A loop phenylalanine, with a proline close by on either side, is the landmark of this site on the Enterobacteriaceae immunity protein of metallopeptidase 4 toxin. The binder is a nanobody. Every structure and outcome here is a computed view of the interface, not a lab result.

Target: MIKHNKITIEMALDLARRELELREIPYIKNSLHANYSYKSISIGSKQGWLISAKLKVPETFEPDMIFIEISDPEGFINIPDVL

Starting nanobody: EVQLVESGGGLVQAGGSLRLSCAASGFTFSRYAMGWYRQAPGKQRVVVASILSSGLALSSNSVKGRFTISRDNAKNTVYLQMNSLKPEDTAVYYCAKYRAPGDIDWDPRDPYWGQGTQVTVSS

Modelled complex:
Amino acid sequence: MIKHNKITIEMALDLARRELELREIPYIKNSLHANYSYKSISIGSKQGWLISAKLKVPETFEPDMIFIEISDPEGFINIPDVL
Amino acid sequence: EVQLVESGGGLVQAGGSLRLSCAASGFTFSRYAMGWYRQAPGKQRVVVASILSSGLALSSNSVKGRFTISRDNAKNTVYLQMNSLKPEDTAVYYCAKYRAPGDIDWDPRDPYWGQGTQVTVSS
């Protein structure tokens, strides 16, 4: 565990789940994975969590995953594939 | 009464582009997922692309990278941008409204259909 950020992995996963539910995006509940990025987040201080979730959609469609960005320390949330 | 009116079809050379539009009325447009389907002569009507009420765009593997679905909730309109057209894209294209509101239980089976617009791609 790396302890150099204000938003913990548990907080980030909870924020991502809440945002997916708020926007009513169909996702597989137990599919979330979180990775910390020091420079690749598109919002806020440019660092934070990149969270992936599998989409709950028919397999004939693409994409099959969605990404949620959460800036750290600000907690700004962006879903690049959804405006 | 749900109404879906497609436009923008026509004859285009292979490699060309077309943009289809679908004007929707008779329902709260922003609450529903929408789609584009196509039916080639002698074939079943199949999905090409869907756009969820959240704005999430999905496409069939057969058109990946060439077709882009979008929506404008202020104009109650869904679009299909078709690039790099091939003769096998020749079909009647149908706007589709999915039956359930929201995206959580979204199901692309048995939507409401528009009248269709013919797209013909010549070689």

Numbering runs sequentially along each chain, and residues belong to the binder unless marked as the target's. Initially, V47, S50, L58 and W106 surround target F61, while S59 makes a backbone hydrogen bond with target E62.

The first mutant is D105F, at a CDR3 aspartate with no lasting target contact. Predicted affinity improves greatly over the start, making this the current lead. F105 rests against target P58 and F61, probably covering nonpolar surface that suits a carboxylate poorly. Other contacts rearrange, and S54 gains a backbone hydrogen bond with target L83.

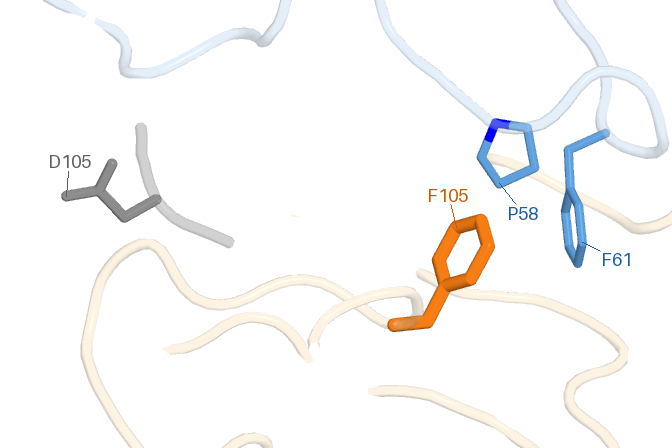
D105F near target P58 and F61, with the old binder laid onto the new pose, the old side chain gray, the new one orange and target residues blue. The close-ups each come from a single predicted structure, whose polar contacts are dashed; a bond that most other predictions lack is treated as absent in the text.

S59Y/F105D changes the CDR2 serine bonded to target E62 and the ring lying on target P58 and F61. As a result, predicted affinity drops sharply. The mutant cannot be placed reliably on the target, so there are no contacts to apportion the blame.

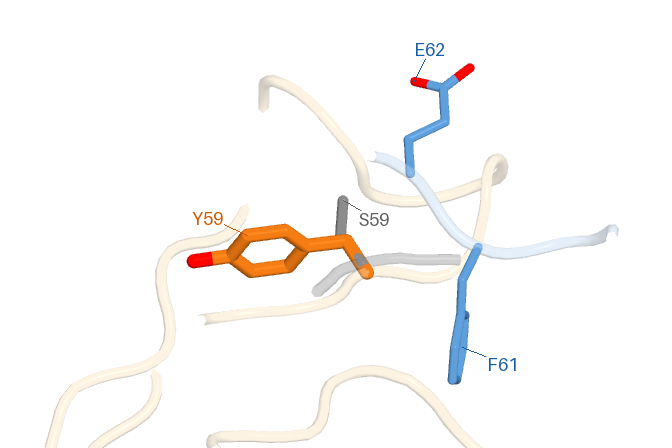
S59Y beside target F61 and E62.

S54A alters the CDR2 residue whose backbone pairs with target L83. The binder comes out stickier in the model, and this becomes the current lead. A54 keeps the hydrogen bond and picks up target V82, which L56 releases. A methyl group plausibly suits that valine better than a hydroxyl does.

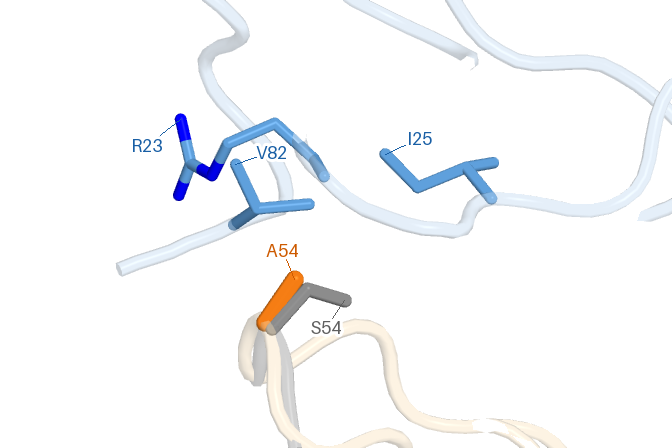
S54A among target R23, I25 and V82.

S59Y now appears alone, at the backbone link to target E62. The calculations indicate that it strongly disfavors complex formation. The link survives, but A54 leaves target V82 and N61 loses a hydrogen bond to the backbone of target E59. Accommodating the large ring may shift the neighboring contacts.

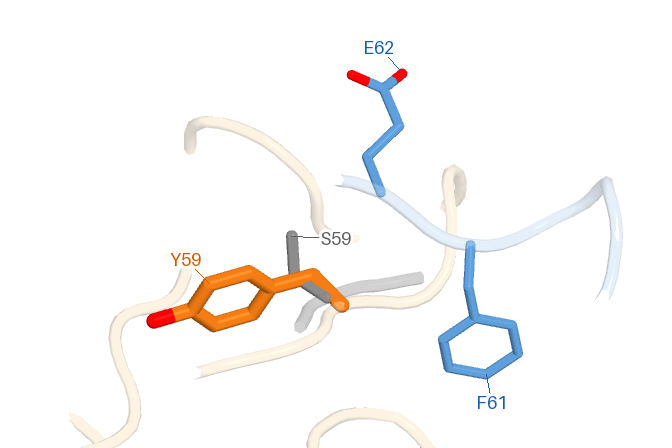
S59Y with target F61 and E62.

S53D replaces a CDR2 serine that only grazes target E24 and L83. It makes predicted binding weaker. The new carboxylate sits close to that of target E24, so charge repulsion is the likely cost.

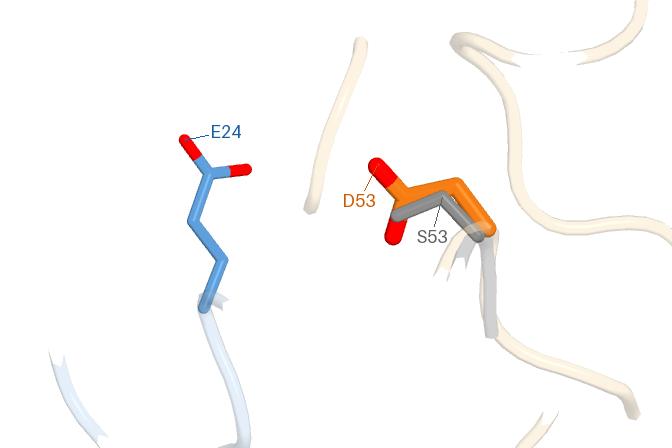
S53D next to target E24.

G102N/F105D changes a CDR3 glycine with no regular partner, plus the phenylalanine on target P58 and F61. Expected affinity shows a steep decline from the current lead. N102 merely brushes target E24, D105 holds nothing consistently, and A54 loses target V82 and L83. Losing the ring probably matters, though the asparagine's share is unknown.

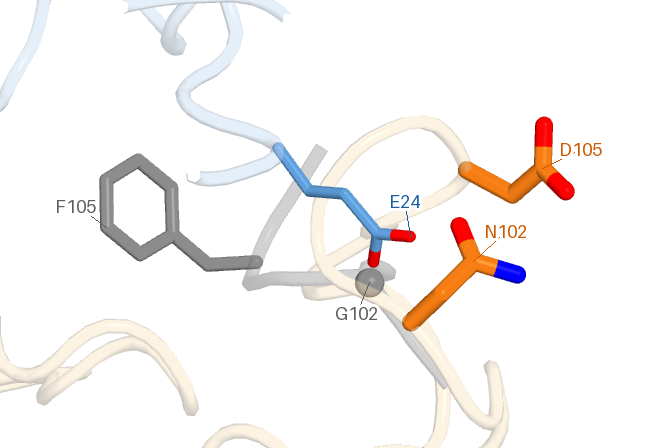
G102N/F105D with target E24, the old binder laid onto the new pose.

L56M/S59T swaps a CDR2 leucine lying against target L55 and I66, and the serine paired with target E62. With these substitutions, modelled affinity decreases greatly. Yet M56 keeps both partners and adds target P63, T59 retains the backbone bond, and A54 gains target R23. The contacts do not explain the loss.

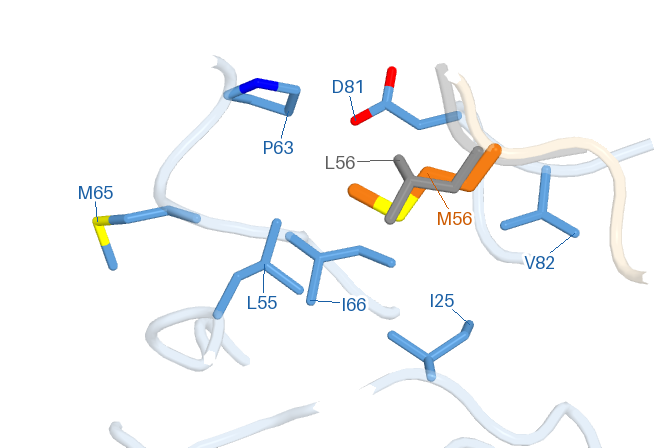
L56M amid target I25, L55, P63, M65, I66, D81 and V82.

G55P replaces a CDR2 glycine that skims target D81, V82 and L83. It renders the binder far less sticky in the prediction. Proline skims the same residues, but the hydrogen bonds from A54 to target L83 and from N61 to target E59 disappear. Its ring likely forbids a backbone shape that glycine allows.

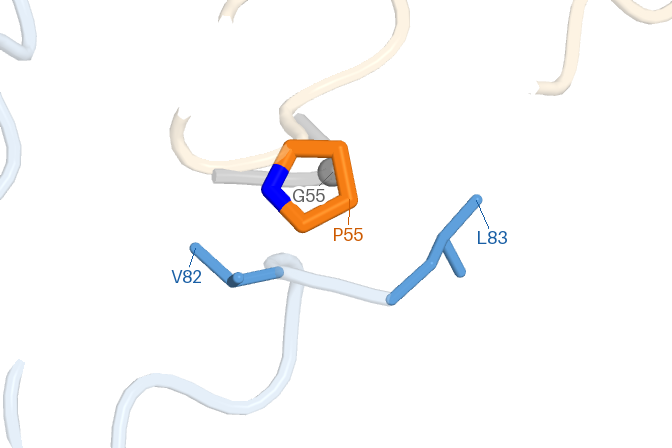
G55P beside target V82 and L83.

G55P/L56H changes that same glycine by the target's C-terminus, along with the leucine on target L55 and I66. Complex formation is computed to be heavily disfavored. No dependable pose emerges, though a more polar side chain on a hydrophobic patch could compound the proline's penalty.

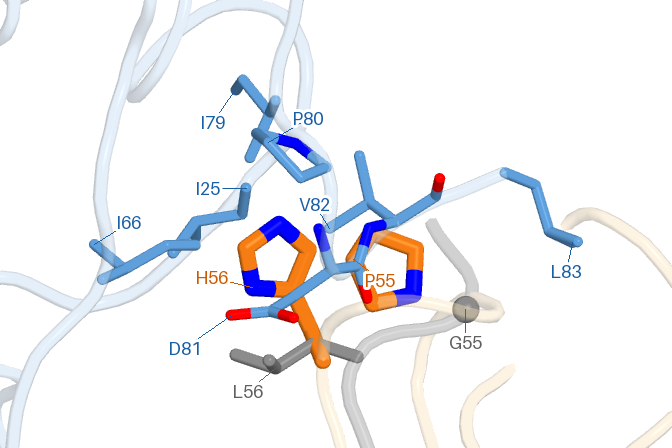
G55P/L56H laid onto the earlier design's pose, with target I25, I66, I79, P80, D81, V82 and L83.

L58W/W106Y exchanges a CDR2 leucine touching target V57 and a CDR3 tryptophan spanning target P26, V57 and P58. The pair makes predicted binding much weaker. The binder's placement is uncertain. Crowding at position 58 is plausible, but neither substitution is tested alone.

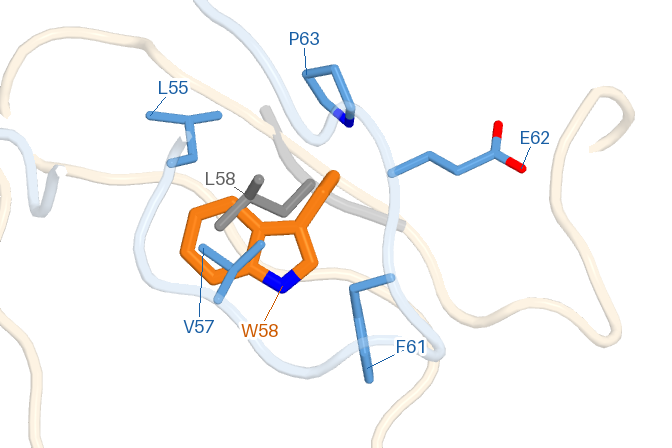
L58W laid onto the earlier design's pose, with target L55, V57, F61, E62 and P63.

P101A/W106G replaces a CDR3 proline in faint contact with target E24 and removes the tryptophan from target P26, V57 and P58. Predicted affinity improves, and both substitutions join the current lead. A101 settles against target E24, while G106 has no stable contact. I104 gains target V57, and S50 and L58 regain target F61. Removing bulk or freeing the loop may let these neighbors fit better, but the two effects cannot be separated.

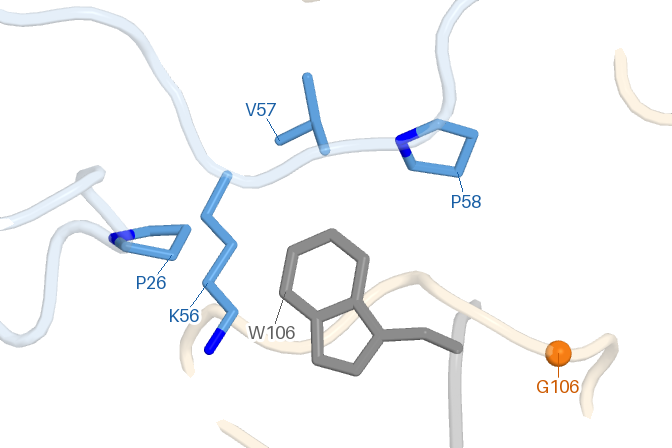
W106G with target P26, K56, V57 and P58.

G102M adds a side chain where glycine now lightly touches target E24 and P26. Computed affinity decreases as a result. M102 lies against both residues and L58 gains target V57, so the contacts offer no explanation. Perhaps the loop benefits from glycine's flexibility.

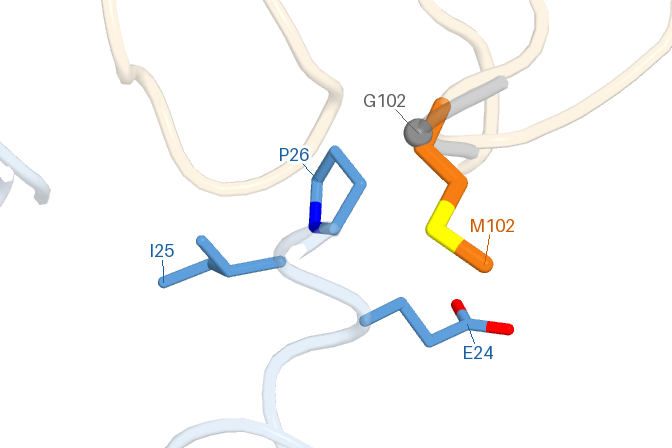
G102M near target E24, I25 and P26.

S50N/L52I changes CDR2 residues that sit against target F61 and P26, respectively. The modelled binder is about as sticky as before, and the current lead stays. N50 only grazes target F61, I52 moves to target I25, and L58 and I104 shed some packing. Gains elsewhere, including a salt bridge from D103 to target K56, may offset those losses.

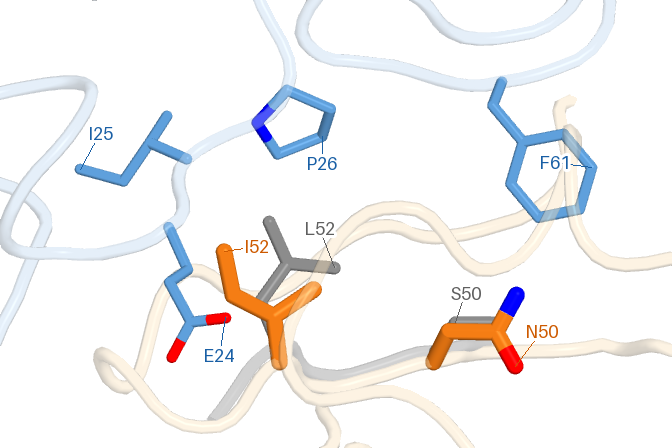
S50N/L52I with target E24, I25, P26 and F61.

L58N puts an amide in place of the leucine contacting target F61 and P63. The calculations strongly disfavor this complex. They yield no trustworthy pose, but asparagine is close to leucine in size, which suggests that polarity is the problem.

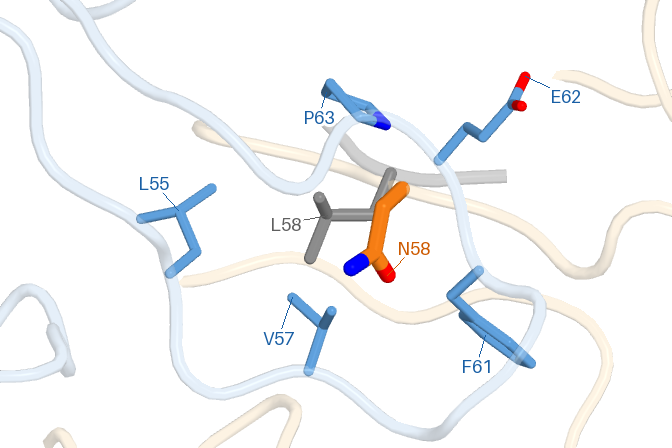
L58N among target L55, V57, F61, E62 and P63.

S59Y returns on the current lead, where serine still pairs with target E62. It makes expected binding weaker. That backbone bond again persists, while A54 loses target V82 and N61 loses its hydrogen bonds to target T60. As before, the cost seems to fall on the surrounding contacts.

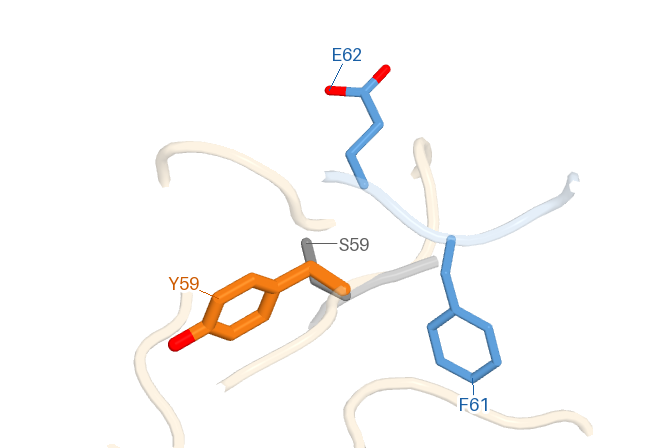
S59Y alongside target F61 and E62.

R31F/S50H changes a CDR1 arginine with no persistent target contact and the serine against target F61. Predicted affinity falls far below the current lead's. F31 finds no partner. H50 still meets target F61, but L58 trades target F61 and P63 for target V57, which I104 loses. Histidine may crowd this cluster, although an effect of R31F cannot be excluded.

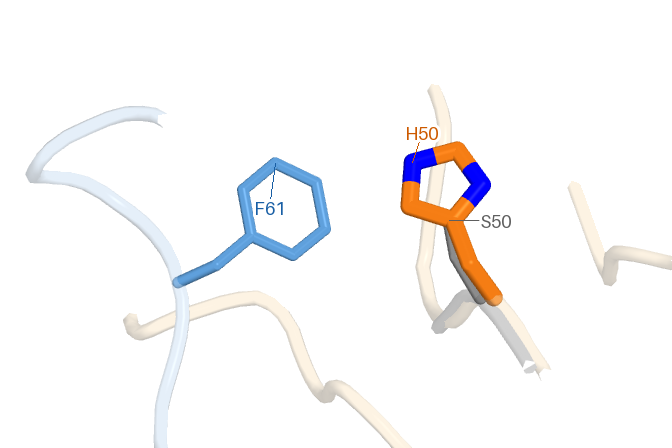
S50H beside target F61.

L56W enlarges the leucine resting on target L55 and I66. The result is a large decrease in computed affinity. No bound arrangement is well defined, and the indole is probably too big for this patch.

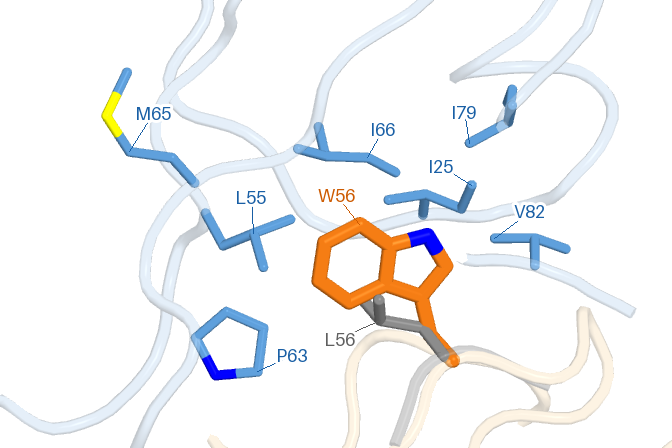
L56W amid target I25, L55, P63, M65, I66, I79 and V82.

F105D, by itself, replaces a ring that now lies along target K56, V57 and P58. The binder is predicted to be less sticky. D105 makes only glancing contact with target K56 and P58. Apparently a nearby lysine does not compensate for the lost nonpolar packing.

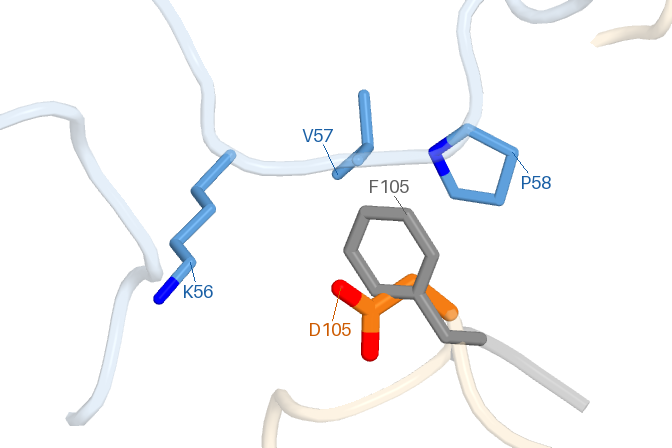
F105D with target K56, V57 and P58.

A54S/F105D makes the same exchange and also changes the alanine that touches target I25 and V82 and bonds to target L83. By calculation, complex formation is greatly disfavored. S54 keeps only target I25, and D105 just brushes target P58. The drop exceeds that of F105D alone, suggesting that A54 contributes in its own right.

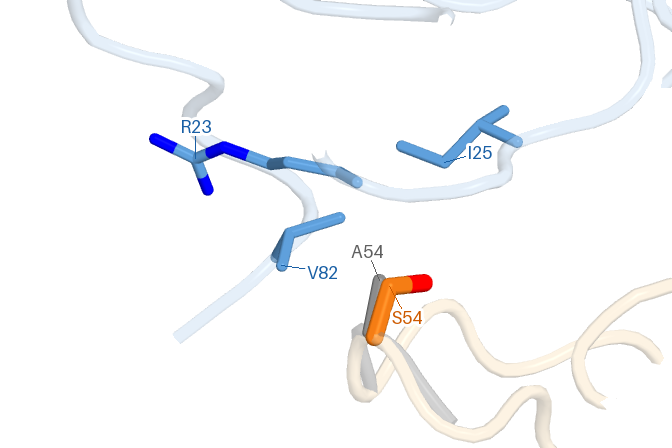
A54S near target R23, I25 and V82.

The best design overall is S54A/P101A/D105F/W106G, predicted to bind far better than the start through a confidently modelled interface.

Its sequence: EVQLVESGGGLVQAGGSLRLSCAASGFTFSRYAMGWYRQAPGKQRVVVASILSAGLALSSNSVKGRFTISRDNAKNTVYLQMNSLKPEDTAVYYCAKYRAAGDIFGDPRDPYWGQGTQVTVSS

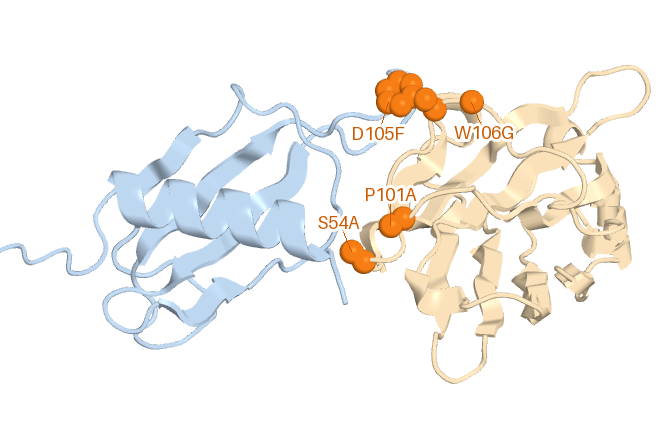
The final complex, with the target pale blue, the binder pale orange and side chains that differ from the start as orange spheres.

For this target, the predictions favor nonpolar cover over its loop from K56 to P63. In CDR3, that means phenylalanine over aspartate at 105, with I104 reaching target V57, P58 and F61. V47, a small S50 and a hydrophobic L58 complete the enclosure of target F61. More bulk is not automatically useful: A101 and G106 are favored as a pair, and glycine beats methionine at 102.

Along CDR2 and the adjoining framework, the predictions favor backbone hydrogen bonds from A54 to target L83, S59 to target E62 and N61 to target T60. The preferred side chains are modest: alanine at 54, glycine at 55, serine at 59, and leucine at 56 against target L55 and I66. The modelled outcomes argue against a negative charge at 53 near target E24, proline at 55, a polar residue at 58, and large aromatic rings at 56 or 59.